Student: The target is a HigA-family antidote protein from Novosphingobium: MPVSGRRREPMIEPEISLALHPGDWFRTAIVEPYGVDLIELAHHLGFTREHLTALLHGVRPLDHVSAVRLEEAFGVSSEWLLRMQESFDLAQAGQRG
The starting design is a 63-residue minibinder: MDLFEAMDRLGALTVAARRSGDKEAFFYFMRELNATQFELYERNGDLEKAKKIAEFAKKFENQ

Structure prediction before any mutation:
Amino acid sequence: MPVSGRRREPMIEPEISLALHPGDWFRTAIVEPYGVDLIELAHHLGFTREHLTALLHGVRPLDHVSAVRLEEAFGVSSEWLLRMQESFDLAQAGQRG
Amino acid sequence: MDLFEAMDRLGALTVAARRSGDKEAFFYFMRELNATQFELYERNGDLEKAKKIAEFAKKFENQ
């Protein structure tokens, strides 16, 4: 997992595998370890369960309202989550150039 | 390294630790991530958000 692709040794850039979707992070670091129920989480976010599942698996973007709601409920920085979404979007759309 | 870069790294480390089953590393990186988020909002003068992060960190530290 090379994170030093900006200098020195650009033999291969880190693949887009380092671009973490904020929903995937949240599922892996919060939902799964602490046993957050998906039905309850969907209720807190105002989502259908399908919508929540798509978010947590990186299929749908995390929007500003949802990031703020996650921050209010779980104390995770919404600013950081939104930056992570932006980075993921760039990796998905712009990896070709 | 700015605070957002630090949080990105810590977030990735947290996920890697979770997926490898290394609970000690997971909680260590999670604590560091929460501390970095607290620093961000405290520097910005956003005391309500900083307080929320501290409350969350306390819950996860002593579950």
């Amino acid at each position: 997992m090379p994170v030093s692709g900006r200098r020195r040794e650009p033999m291969i850039e880190p693949e887009i595998s380092l671009a973490l979707h904020p929903g995937d992070w949240f599922r892996t670091a919060i939902v799964e370890p602490y046993g957050v129920d998906l039905i309850e989480l969907a209720h807190h976010l105002g989502f259908t369960r399908e919508h929540l599942t798509a978010l947590l698996h990186g299929v749908r973007p995390l929007d500003h309202v949802s990031a703020v709601r996650l921050e209010e409920a779980f104390g995770v920085s919404s600013e950081w989550l939104l930056r992570m979404q932006e980075s993921f979007d760039l990796a998905q759309a712009g990896q070709r150039g | 390294m700015d605070l957002f870069e630090a949080m990105d790294r810590l977030g990735a480390l947290t996920v890697a630790a979770r997926r490898s089953g290394d609970k000690e590393a997971f909680f260590y990186f999670m604590r560091e991530l929460n501390a970095t988020q607290f620093e961000l909002y405290e520097r910005n003068g956003d005391l309500e958000k900083a307080k929320k992060i501290a409350e969350f960190a306390k819950k996860f530290e002593n579950q």
How does it sit?

Tutor: On three helices. The first lies against target Trp80, Trp25 and Thr28, the second runs from target Pro33 to Ser77, and the third meets target Glu71 and Tyr34. All structures here are computed, as is every verdict on whether binding strengthens, weakens or holds.

Student: What does R18T+L33G+Q37M do? Binder Arg18 touches target Thr28 and Pro33, Leu33 touches target Trp25 and Trp80, and Gln37 hydrogen-bonds to target Ser77's backbone.

Tutor: It is predicted to destabilize the complex strongly. Thr18 hydrogen-bonds to target Thr28's backbone and Met37 meets target Val76, Ser77 and Trp80, but Gly33 loses both tryptophans. Removing that hydrophobic contact may hurt, though the mutations aren't separated.

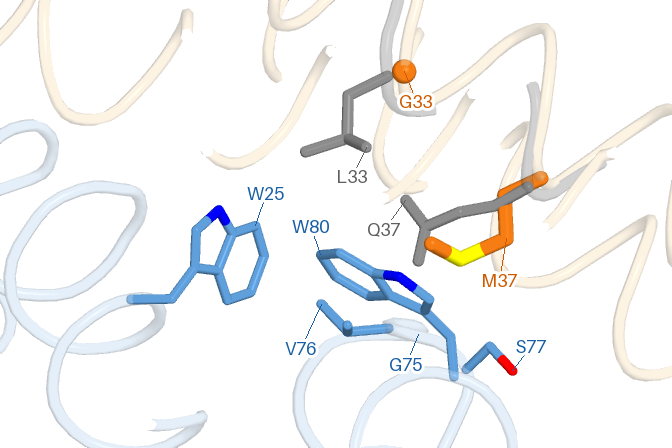
Q37M and L33G near target Trp25, Ser77 and Trp80, with old side chains gray, new ones orange and target residues blue. In every panel, a dashed line is a polar contact in that particular model; the text follows the consensus of the predictions, so the two can differ.

Student: And R9K, where the binder's arginine has no steady target contact?

Tutor: Predicted stability is essentially unchanged. Lysine keeps the charge and also stays clear of the target.

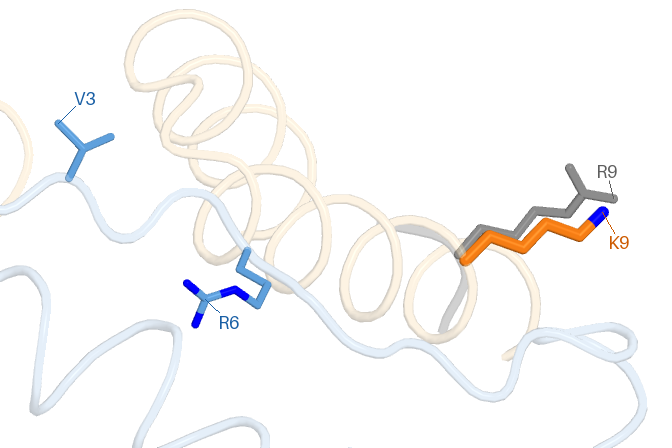
R9K with target Val3 and Arg6.

Student: Y41H? In helix 2, Tyr41 hydrogen-bonds to target Glu71, Ser77 and the Ser78 backbone, and touches Glu79.

Tutor: This is predicted to stabilize the complex and becomes the running best. His41 rests on target Ser77 and hydrogen-bonds to the Gly75 backbone. Despite fewer hydrogen bonds, the smaller ring may fit this loop better.

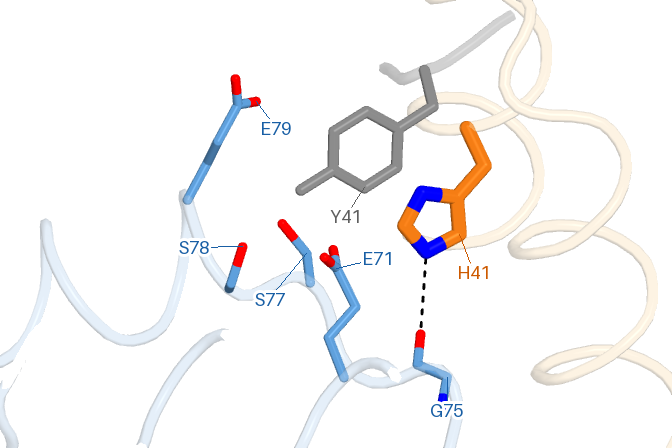
Y41H with target Glu71, Gly75 and Ser77.

Student: What about F60L? Phe60, in helix 3, leans on target Tyr34.

Tutor: The prediction hardly moves, so Phe60 stays. Leucine reaches the same tyrosine, suggesting that an aromatic ring is optional.

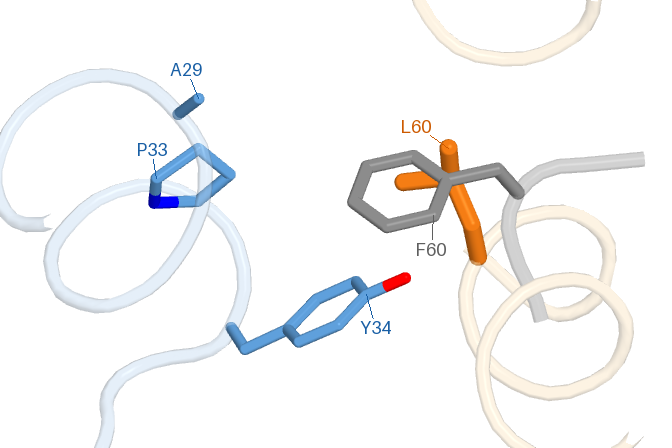
F60L with target Pro33 and Tyr34.

Student: And F56L, one turn earlier? Phe56 contacts target Ile30, Tyr34 and Phe74.

Tutor: The variant is predicted to stabilize the complex, so it is carried forward. Leu56 touches only target Tyr34, adding a hydrogen bond through its own backbone. Less bulk may let helix 3 settle more comfortably.

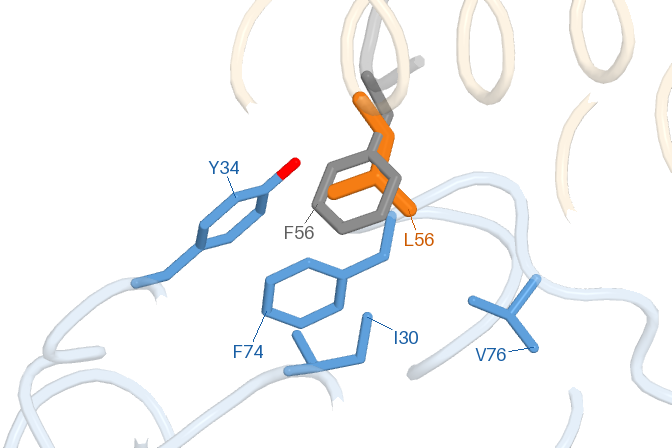
F56L with target Ile30, Tyr34 and Phe74.

Student: F4L? In helix 1, Phe4 lies against target Glu79, Trp80 and Arg83.

Tutor: Modelled stability holds level. Leucine keeps all three partners, so it probably offers enough nonpolar surface.

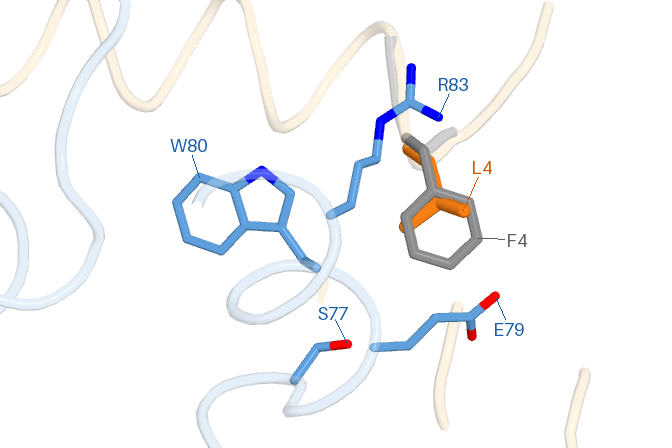
F4L with target Glu79, Trp80 and Arg83.

Student: How about L33M, where leucine meets target Trp25 and Trp80?

Tutor: No real change is predicted. Methionine, another sizeable hydrophobe, covers both rings too.

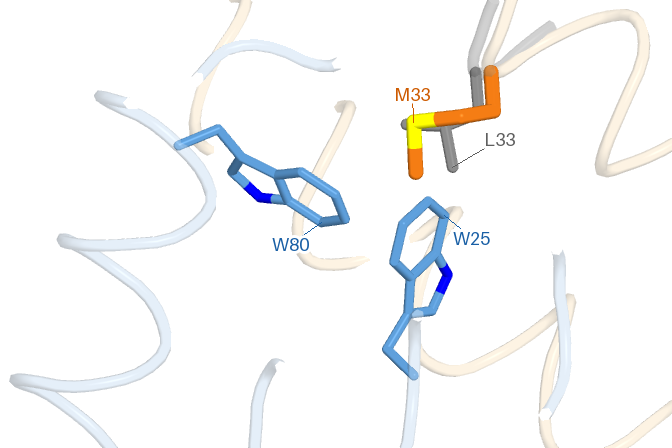
L33M with target Trp25 and Trp80.

Student: And F4R, replacing the phenylalanine on target Glu79, Trp80 and Arg83?

Tutor: That is predicted to destabilize the complex severely. Arg4 touches only target Arg83, bringing positive charges together. Repulsion and lost tryptophan packing would explain why it differs from leucine.

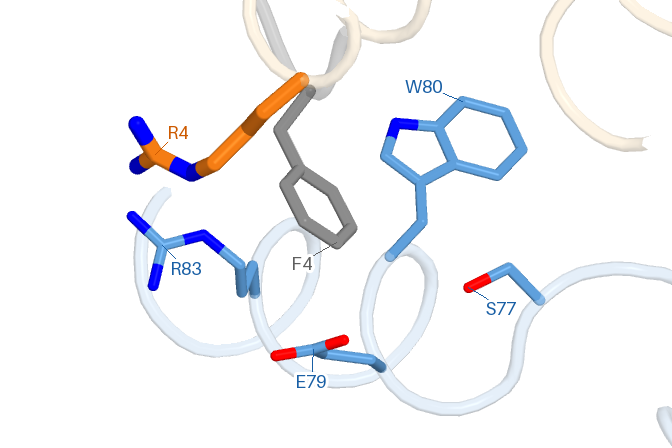
F4R with target Glu79, Trp80 and Arg83.

Student: H41D? The histidine touches target Ser77 and bonds to the Gly75 backbone.

Tutor: The complex is predicted to be greatly destabilized. Asp41 makes no lasting contact. It probably cannot donate the hydrogen bond, and its charge may sit poorly near target Glu71.

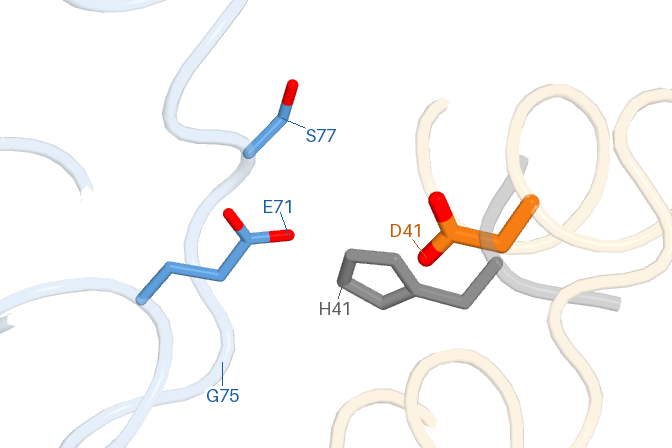
H41D with target Glu71, Gly75 and Ser77.

Student: What of K52W? Lys52, in helix 3, lies along target Ala73, Phe74 and Gly75.

Tutor: Here a large destabilization is predicted. Trp52 meets target Glu71, Glu72 and Gly75, while binder Lys49 loses its salt bridge to Glu71 and binder Leu56 stops packing on target Tyr34. The bulky ring may displace the helix.

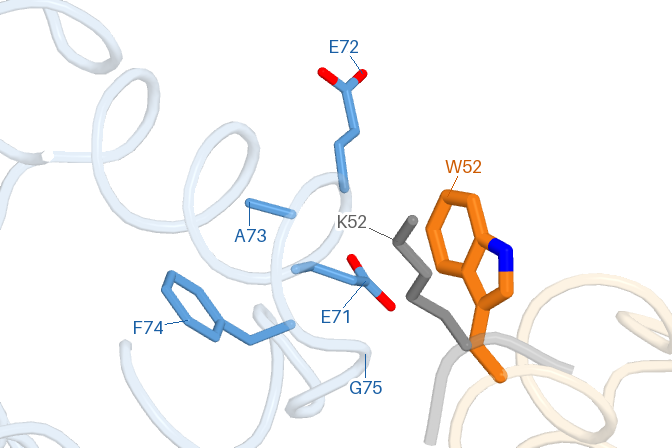
K52W with target Glu71 through Gly75.

Student: And A6R+K49A+F60L? Ala6 has no steady contact, Lys49 forms a salt bridge with target Glu71, and Phe60 touches target Tyr34, with a backbone hydrogen bond.

Tutor: Together they are predicted to stabilize the complex, making a new running best. Arg6 finds no partner, Ala49 still touches target Glu71, and Leu60 keeps packing on Tyr34. F60L alone was neutral earlier, and the contacts don't explain the gain, but the salt bridge appears dispensable.

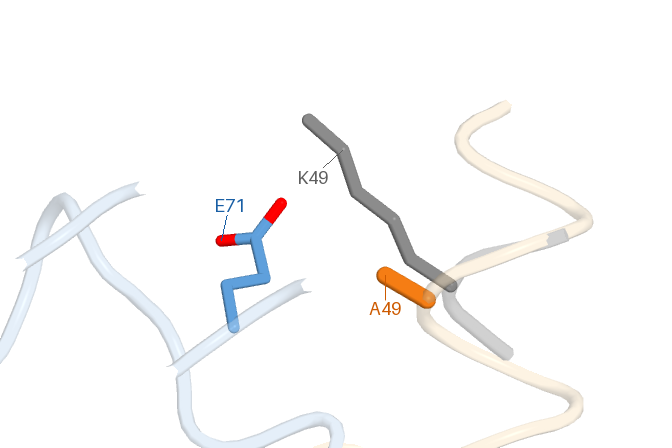
K49A with target Glu71.

Student: G11M? Gly11, in helix 1, only grazes target Leu20, Trp25 and Trp80.

Tutor: It is predicted to destabilize the complex. Met11 contacts all three plus target Met84, but binder Val15 loses target Trp25 and Thr28, and binder Arg18 loses target Pro33. The added side chain probably props the helix away.

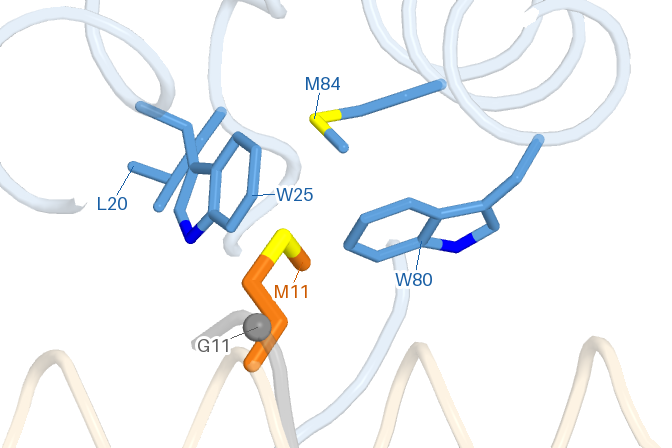
G11M with target Leu20, Trp25, Trp80 and Met84.

Student: And L40Y, where the binder's leucine just brushes target Ser77?

Tutor: Computed stability stays about the same. Tyr40 rests on target Ser77 and hydrogen-bonds to Glu79, perhaps merely replacing a bond to water.

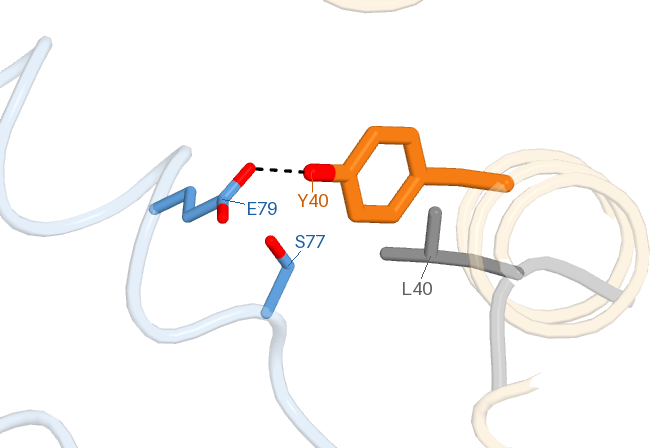
L40Y with target Ser77 and Glu79.

Student: What does H41Y+L56F+L60F do? His41 contacts target Glu71, Gly75 and Ser77, and both leucines touch target Tyr34.

Tutor: Restoring these starting residues is predicted to destabilize the complex sharply. Tyr41 hydrogen-bonds to target Gly75 and Ser77, Phe56 shifts to target Ile30 and Phe74, and Phe60 keeps Tyr34. The individual effects are unresolved here, but this fits the earlier gains from smaller residues at 41 and 56.

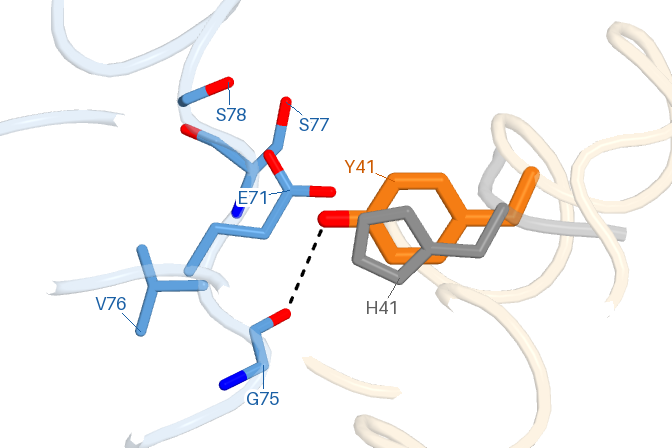
H41Y with target Glu71, Gly75 and Ser77.

Student: E5I? Binder Glu5 scarcely reaches target Arg83.

Tutor: The predicted effect is negligible. Ile5 has no steady contact, so this position seems peripheral.

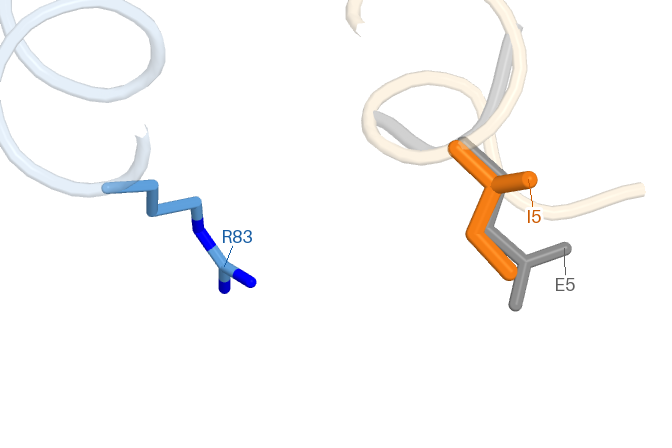
E5I with target Arg83.

Student: And Q37I? Gln37 touches target Val76 and hydrogen-bonds to the Ser77 backbone.

Tutor: Stability is predicted to be preserved, and the running best stands. Ile37 packs against target Val76 and Trp80, which may offset the lost hydrogen bond.

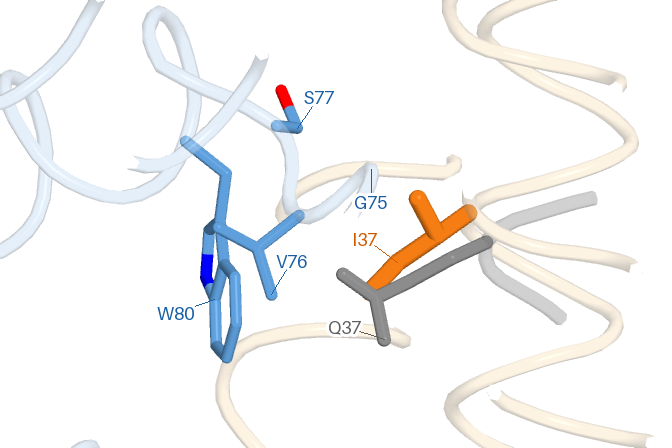
Q37I with target Val76, Ser77 and Trp80.

Student: M7N+V15I+Q37Y? Met7 lies on target Trp80, Val15 on target Leu20, Trp25 and Thr28, and Gln37 on target Val76 and Ser77.

Tutor: This variant is predicted to destabilize the complex drastically. No reliable binding pose emerges, so its contacts are unknown. Lost hydrophobic packing at 7 or crowding at 15 or 37 could each contribute.

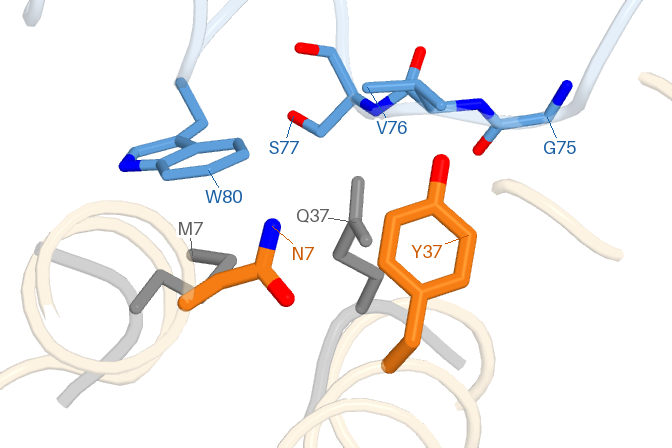
Q37Y and M7N laid onto the earlier design's pose, with target Val76, Ser77 and Trp80.

Student: Which design is best overall?

Tutor: The one carrying A6R+Y41H+K49A+F56L+F60L, predicted with a confident interface to form a far more stable complex than the start: MDLFERMDRLGALTVAARRSGDKEAFFYFMRELNATQFELHERNGDLEAAKKIAELAKKLENQ

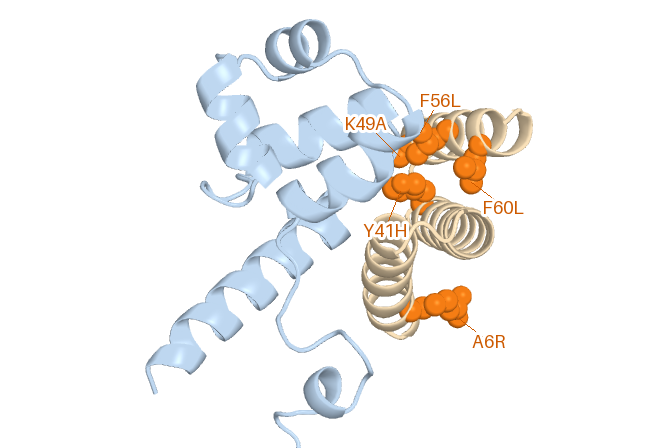
The final complex, with the target pale blue, the binder pale orange and changed side chains as orange spheres.

Student: So what does this target want?

Tutor: The predictions favor hydrophobic cover on its Trp25 and Trp80: phenylalanine or leucine at binder position 4 and leucine or methionine at 33, alongside Met7, Val15 and Met30, which were never varied alone. Glycine at 11 seems to let helix 1 lie close. Along the target's Gly75 to Ser77 loop, they favor histidine at 41, with glutamine or isoleucine at 37. Against target Tyr34, leucine is preferred at 56, while 60 accepts leucine or phenylalanine.

They argue against arginine at 4, aspartate at 41, and bulk such as methionine at 11 or tryptophan at 52. Extra contacts alone bring no reliable predicted gain, and fit seems to matter more.